User: Which surface of this cupin from Gammaproteobacteria does the nanobody cover?

Target: MNLSVENLAQVFAVLKPDLSVQQVVNEPSLYADLDKNYAGFKDHVLIAVHDFTQDWPTWECHPAGDEIVVLLAGHCEFILKTDSGDQSLLLDQQGSYVVVPKGIWHTAKIATSAKVLFITPGENTQNAEQPESR

Starting nanobody: EVQLVESGGGLVQPGGSLTLSCAASGSISRFDVMAWYRQAPGKKRELVAGIFSNGVTSYMDSVKGRFTISRDNAKNSVYLQMNSLRAEDTAVYYCAAGYRRPAIGSDGFPYWGQGTLVTVSS

The two are predicted to dock like this:
């Protein structure tokens, strides 16, 4: 067992169904390997930090469970596509968070920059430029 | 809508080299990750190499030191330089592109090309 301090922007954490954690390096092969190495990511949760300086070009949704989205620095606006229309949620304080319900398409608008922590049930995550046109 | 078109495949002798190109119909600067996959007959599709928008790369173990991925945002293209080719490298090679977080639990990427065949004759 190697105990070390890691940064979630460089080394992500996978919470497995047995509640153990596997650390994974943030490199281009990561997401393809997660599906392959973790049985389609069934009942797994990815814990990752991303930095943004631009609006997301796509929407995404996580059909397997709720996602927690936490602002660590900067500002961002999340747009959730709900049954009653698009809802804008501004994250503007460190520690502010949103729960994105499973199956809800969402995107982000980034006026300057944001550092965001994601806790994501990643099984069958989907992306689209225009989710309603699906 | 983004379309990816691969080119540069062909027949090559063992030890030879090929350069694969993937041209996008739109700006690739919006993609956080681009990758090359390959699929040999009767095998699962496998990741060969990937590159982040910030230039960080990764490679499958069997191609490290032989293959180099690069991207050129001005030309909206990504390349795979393949050197010291072996018979085991014979496959259809696919270009893939994704945003910040490619989809987990599917093929990992929302955009794929049609593929280009590389044959390494023994």
């Amino acid at each position: 067992m190697n105990l070390s301090v890691e940064n979630l922007a460089q080394v992500f954490a996978v919470l497995k169904p047995d509640l153990s954690v596997q650390q994974v390096v943030n490199e281009p092969s990561l997401y393809a390997d997660l599906d392959k190495n973790y049985a389609g990511f069934k009942d797994h949760v990815l814990i990752a930090v991303h930095d943004f300086t631009q609006d997301w070009p796509t929407w995404e949704c996580h059909p397997a469970g709720d996602e927690i989205v936490v602002l660590l620095a900067g500002h961002c606006e999340f747009i959730l596509k709900t049954d009653s229309g698009d809802q804008s949620l501004l994250l503007d304080q460190q520690g502010s968070y949103v729960v994105v319900p499973k199956g809800i398409w969402h995107t982000a608008k980034i006026a300057t920059s944001a550092k965001v922590l994601f806790i994501t049930p990643g099984e069958n995550t989907q992306n689209a430029e225009q989710p309603e046109s699906r | 809508e983004v379309q990816l078109v691969e080119s540069g495949g062909g027949l090559v002798q063992p030890g030879g080299s090929l350069t694969l190109s993937c041209a996008a119909s739109g700006s690739i600067s919006r993609f956080d990750v681009m990758a090359w996959y390959r699929q040999a007959p009767g095998k699962k599709r496998e990741l060969v190499a990937g590159i982040f928008s910030n230039g960080v790369t990764s490679y499958m173990d069997s191609v490290k030191g032989r293959f180099t991925i690069s991207r050129d945002n001005a030309k909206n293209s990504v390349y795979l330089q393949m050197n010291s080719l072996r018979a085991e490298d014979t496959a259809v090679y696919y270009c893939a592109a994704g945003y910040r977080r490619p989809a987990i639990g599917s093929d990992g990427f929302p955009y794929w090309g049609q593929g280009t065949l590389v044959t390494v004759s023994s």

Reply: It covers a helical stretch around target Pro28 to Asp35, strands bearing His50, Glu60 and Phe118, and neighboring loops. The binder's CDR2 lies against the start of the helical stretch, while CDR3 reaches across to the strands. All structures and binding effects here are computed, and none has been tested experimentally.

User: Taking this nanobody as the parent sequence, what do p.Arg30Lys and p.Val33Phe do in CDR1?

Reply: Binder Arg30 forms a salt bridge with target Glu129, and binder Val33 rests on target Pro28. The pair is predicted to diminish binding. The mutant has no reliable placement, so its contacts are unknown, though phenylalanine may be too bulky here.

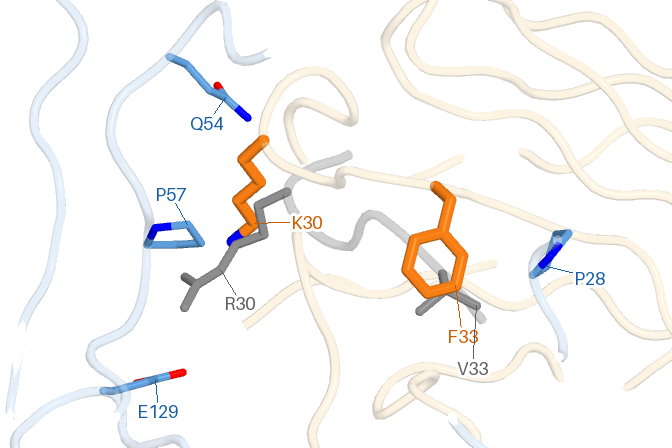
The substitutions p.Arg30Lys and p.Val33Phe, with old side chains gray, new ones orange, and target residues, including Pro28 and Glu129, blue. These views use one predicted model apiece and draw its polar contacts as dashes; the description keeps to bonds found in a majority of the models.

User: What about p.Gly50Gln with p.Ser106His?

Reply: Gly50 in CDR2 grazes target Pro28, while Ser106 in CDR3 brushes target Asp35 and Thr125. Computed binding goes down. No dependable pose emerges, and such faint original contacts do not explain the loss.

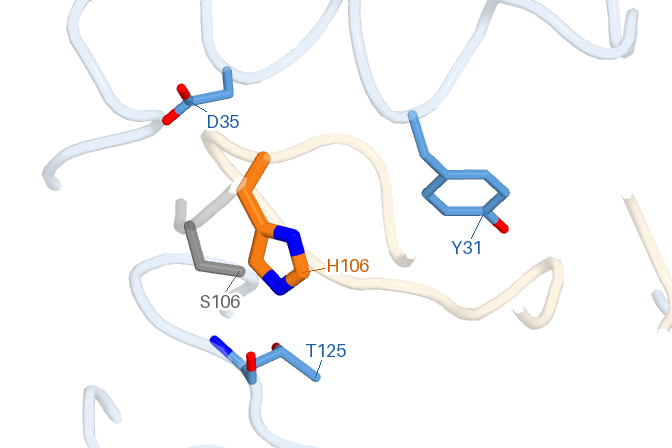
The p.Ser106His substitution, overlaid on the parent pose near target Tyr31, Asp35 and Thr125.

User: And p.Tyr99Asp with p.Arg101Leu in CDR3?

Reply: Binder Tyr99 lies against target Pro57 and Thr58. Binder Arg101 meets target His50 and Phe118, forms salt bridges with Glu60 and Glu67, and hydrogen bonds to Thr120. This mutant is predicted to diminish binding. Its pose is uncertain, but a more negative loop may suit this acidic patch poorly.

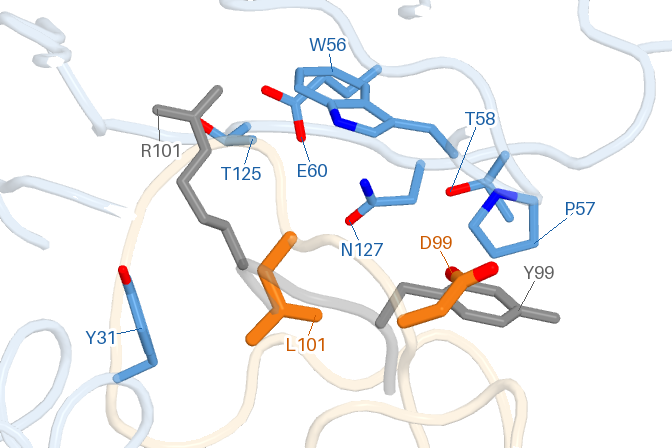
The p.Tyr99Asp and p.Arg101Leu substitutions, overlaid on the parent pose near target Pro57, Thr58 and Glu60.

User: How does p.Arg101Tyr fare with p.Ile104Leu?

Reply: Alongside that same arginine, this replaces binder Ile104, which nestles against target Tyr31, Leu34, Phe41 and Gly122 and makes backbone hydrogen bonds with Asn124 and Thr125. Computed binding drops. Without a trustworthy pose, and with both changed together, neither substitution can be singled out.

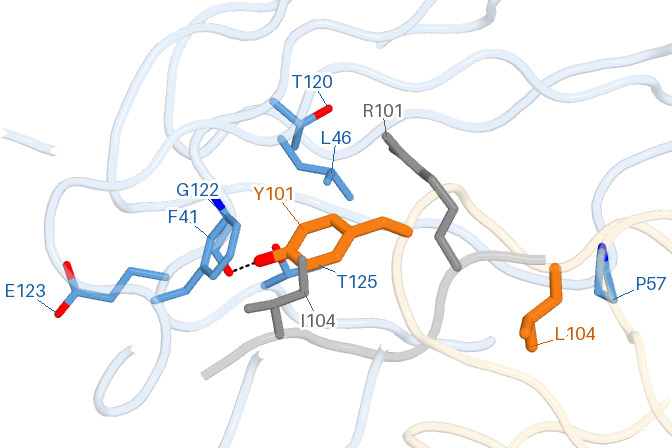
The p.Arg101Tyr and p.Ile104Leu substitutions among target Phe41, Leu46, Thr120 and Gly122.

User: What happens in CDR2 with p.Phe52His and p.Ser58Val?

Reply: Binder Phe52 covers target Asn26, Glu27 and Pro28. Binder Ser58 touches target Glu27 and Pro28 and hydrogen bonds to the backbone of target Ser29. The substitutions are predicted to diminish binding. The new contacts are unresolved, but a more polar ring or the missing hydroxyl could be responsible.

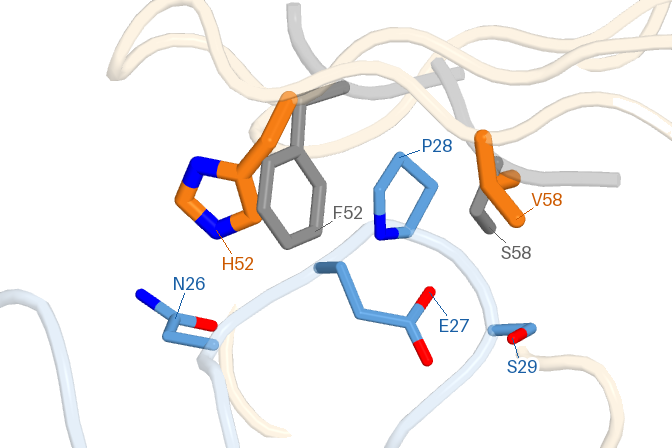
The p.Phe52His and p.Ser58Val substitutions beside target Asn26 through Ser29.

User: Suppose p.Ser58Thr comes with p.Arg30Gly?

Reply: These replace the serine bonded to target Ser29 and the arginine paired with target Glu129. Computed binding goes down, with no convincing pose. Threonine keeps a hydroxyl but adds a methyl branch, and glycine may loosen CDR1, so either could contribute.

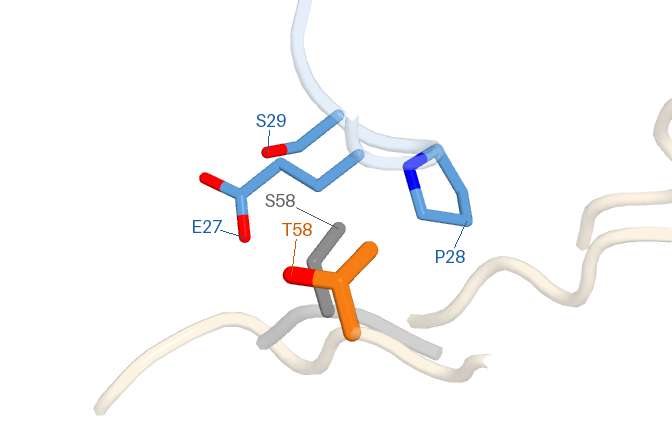
The p.Ser58Thr substitution beside target Glu27, Pro28 and Ser29.

User: What about p.Val33Phe with p.Ile104Glu?

Reply: The valine sits on target Pro28, and the isoleucine against target Tyr31, Leu34 and Phe41. This combination is predicted to diminish binding, so the starting nanobody remains the parent sequence. The mutant cannot be placed reliably, though burying a carboxylate among hydrophobic side chains is plausibly costly.

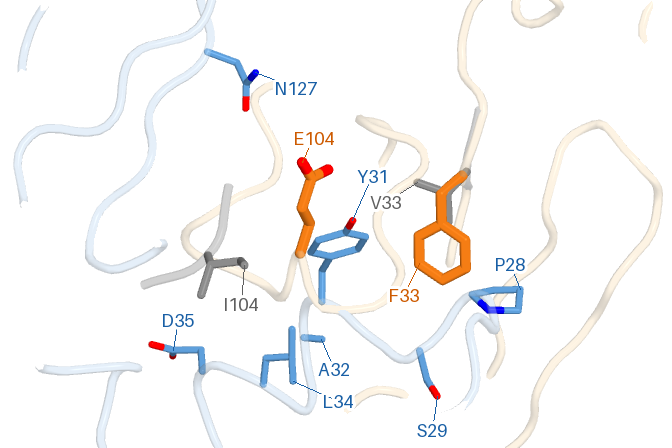
The p.Val33Phe and p.Ile104Glu substitutions, overlaid on the parent pose near target Pro28, Tyr31, Leu34 and Asp35.

User: And p.Arg101Pro with p.Ser106Lys?

Reply: The arginine pairs with target Glu60 and Glu67, while the serine only skims target Asp35 and Thr125. Together the substitutions are predicted to boost binding, and this mutant becomes the parent sequence.

Binder Pro101 rests on target His50, and the backbone of binder Lys106 hydrogen bonds to target Asp35. Binder Arg30 loses its salt bridge to target Glu129, and binder Ile104 its backbone bond to target Asn124. The salt bridges thus appear dispensable here. Proline may stiffen CDR3 in a useful shape, although its effect cannot be separated from the lysine's.

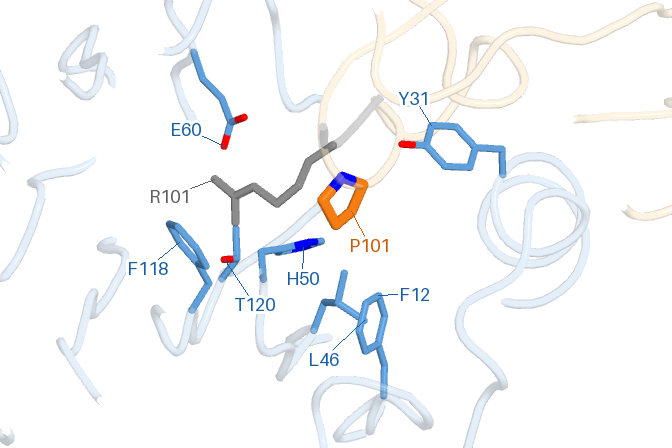
The p.Arg101Pro substitution near target His50, Glu60, Phe118 and Thr120.

User: From there, what do p.Arg100Lys and p.Gly105Arg do?

Reply: The backbone of binder Arg100 hydrogen bonds to target Tyr31, and binder Gly105 grazes target Asp35. Computed binding goes up, and both substitutions join the parent sequence.

In a shifted pose, the lysine lies against target Tyr31, and the new arginine lightly touches target Leu34, Thr125 and Asn127. Binder Phe52 also reaches target Tyr31. Hydrogen bonds appear between binder Tyr37 and the target Ala32 backbone, and between the binder Pro102 backbone and target His50. The gain may owe more to this resettling than to either new side chain's contacts.

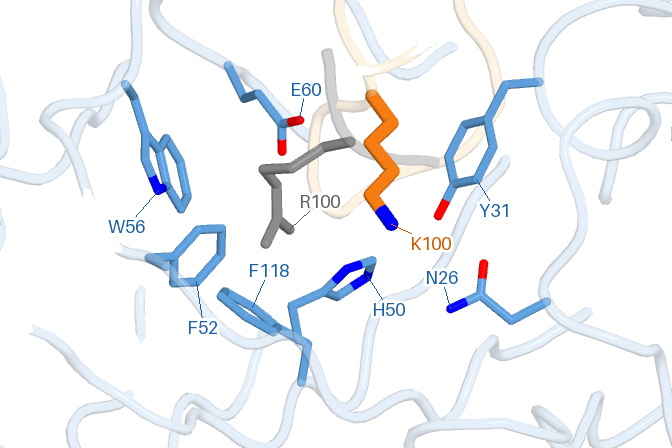
The p.Arg100Lys substitution near target Tyr31, His50, Phe52 and Trp56.

User: What does p.Phe52Trp do alone?

Reply: Binder Phe52 now spans target Asn26, Glu27, Pro28 and Tyr31. Computed binding is essentially unchanged, so the parent sequence keeps phenylalanine. Tryptophan covers the same residues, while the pose shifts and trades contacts elsewhere, with binder Lys100 moving from target Tyr31 to His50. Either large aromatic ring seems to serve.

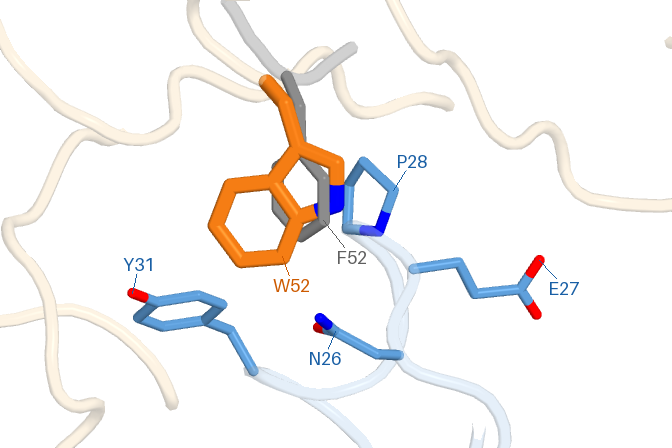
The p.Phe52Trp substitution beside target Asn26, Glu27, Pro28 and Tyr31.

User: How about p.Gly50Asn with p.Lys106Ser?

Reply: Binder Gly50 just reaches target Pro28, and binder Lys106 now brushes target Leu34. Computed binding goes down sharply, and no reliable pose emerges. Those slight contacts do not explain so large a loss. Both mutants replacing this glycine do poorly, suggesting limited room, but both also alter binder position 106.

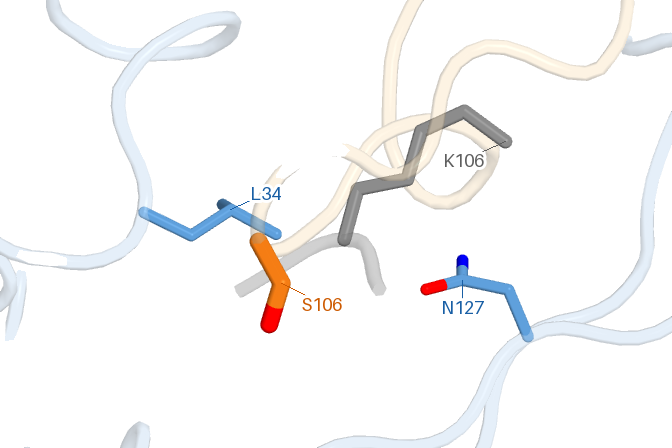
The p.Lys106Ser substitution, overlaid on the parent pose near target Leu34 and Asn127.

User: And p.Phe52Lys?

Reply: This replaces the ring covering target Asn26 to Pro28 and Tyr31, and it is predicted to diminish binding. Lysine still lies along target Asn26 to Pro28 and hydrogen bonds to Asn26, but misses Tyr31. The pose shifts, separating binder Tyr37 from target Ala32 and bringing binder Glu1 near the like-charged target Glu129. The new hydrogen bond apparently cannot make up for a broad aromatic face.

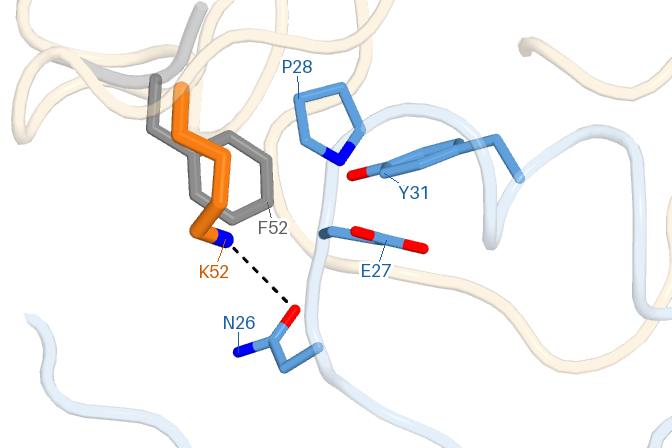
The p.Phe52Lys substitution beside target Asn26, Glu27, Pro28 and Tyr31.

User: What if p.Phe52Ile accompanies p.Lys100Tyr?

Reply: Both old residues touch target Tyr31, and the phenylalanine also covers target Asn26 to Pro28. Computed binding falls. The pose moves, and the new tyrosine meets target Tyr31 and His50, but isoleucine retains only target Asn26 and Pro28. Framework contacts with target Ala32 also disappear. Losing the ring may again be the cost, though the tyrosine could contribute.

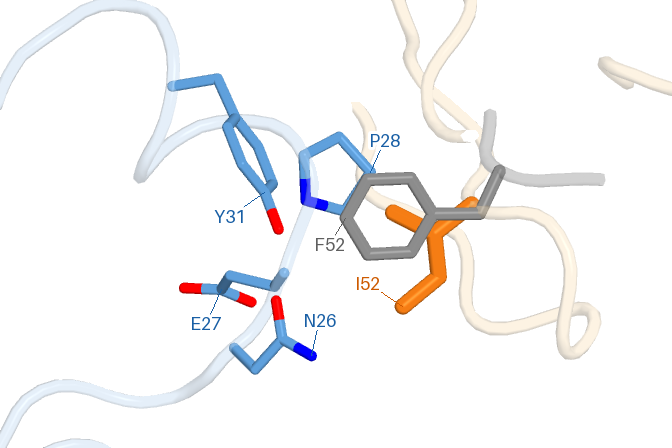
The p.Phe52Ile substitution beside target Asn26, Glu27, Pro28 and Tyr31.

User: What is the effect of p.Phe109Arg?

Reply: Phe109 in CDR3 leans on Ala32 in the target's helix. The substitution is predicted to diminish binding. Arginine scarcely reaches that alanine, and in the shifted pose binder Tyr37 loses it too, while binder Leu47 leaves target Ser29. Despite fresh contacts around target Asn26 to Pro28, this small nonpolar spot probably suits a ring better than a charge.

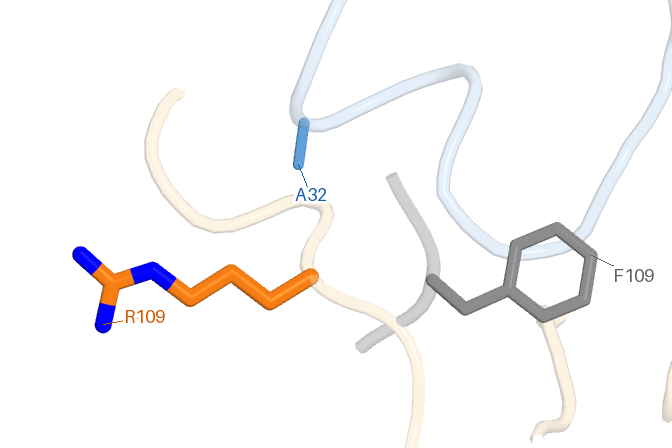
The p.Phe109Arg substitution beside target Ala32, with the old binder overlaid on the new pose.

User: And p.Pro102Ile?

Reply: Binder Pro102 sits against target Phe52, Trp56, Glu60 and Phe118, with its backbone bonded to target His50. Computed binding goes up greatly, making this mutant the parent sequence.

The pose shifts, and isoleucine keeps the backbone bond while contacting target Phe12, Leu30, Tyr31, Leu34 and His50. Binder Ser29 gains target Pro57 and binder Val33 gains target Tyr31, although binder Tyr37 loses its hydrogen bond. This lone substitution accounts for the gain, probably because its branched side chain fills a largely hydrophobic space between helix and strands.

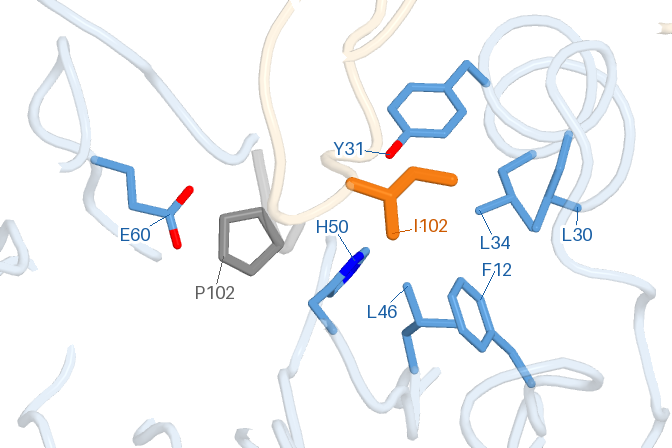
The p.Pro102Ile substitution among target Phe12, Leu30, Tyr31, Leu34 and His50.

User: What about p.Ile104Leu with p.Arg105Gly?

Reply: Binder Ile104 now contacts target Leu34, Asp35, Phe41, Leu46 and Gly122, and binder Arg105 hydrogen bonds to target Asn127. The pair is predicted to diminish binding severely and is not kept.

Leucine retains only target Leu34 and Leu46, glycine merely skims target Asp35 and Thr125, and binder Ile102 loses its backbone bond to target His50. Altered branching may spoil the fit, or glycine may slacken the loop.

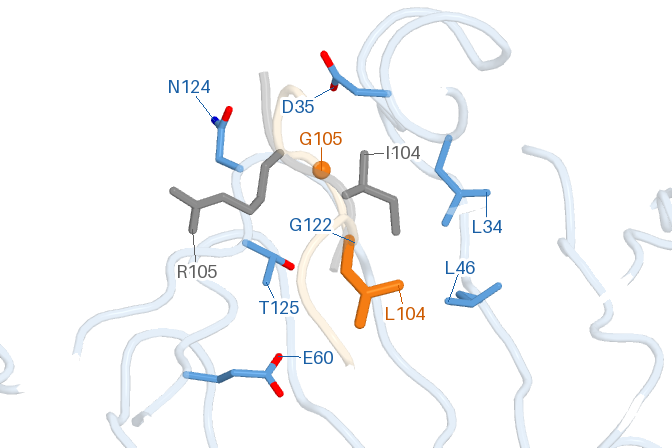
The p.Ile104Leu and p.Arg105Gly substitutions near target Leu34, Asp35, Leu46 and Thr125.

User: Which design is best overall?

Reply: It carries p.Arg100Lys, p.Arg101Pro, p.Pro102Ile, p.Gly105Arg and p.Ser106Lys, all in CDR3. It is predicted to bind far better than the starting nanobody, and its interface is modeled with confidence.

Its sequence: EVQLVESGGGLVQPGGSLTLSCAASGSISRFDVMAWYRQAPGKKRELVAGIFSNGVTSYMDSVKGRFTISRDNAKNSVYLQMNSLRAEDTAVYYCAAGYKPIAIRKDGFPYWGQGTLVTVSS

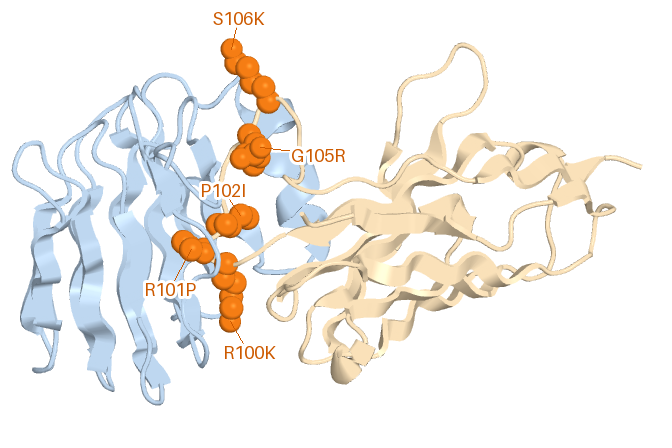
The whole final complex, with the target pale blue, the binder pale orange, and side chains that differ from the start as orange spheres.

User: So what does this target want from a binder?

Reply: The predictions favor a CDR3 with a well-fitted hydrophobic center. The clearest case is binder Ile102, between the target's helix and strands. Beside it, binder Pro101 meets target His50, Phe52, Trp56 and Phe118, and binder Ile104 covers target Leu34, Phe41 and Leu46. Positively charged side chains at binder positions 100, 105 and 106 flank this center, although their individual contributions are not isolated.

Along the target's helix, the models favor a large aromatic at binder position 52, and phenylalanine over arginine at 109. The best design also keeps its own Val33, Gly50, Ser58 and Tyr99, whose replacements fare poorly but appear only in pairs.

The predictions argue against trading those aromatic rings for charges and, less certainly, against enlarging binder Gly50 or disturbing binder Ile104 and Arg105. Close nonpolar fit appears to matter more here than preserving the starting salt bridges.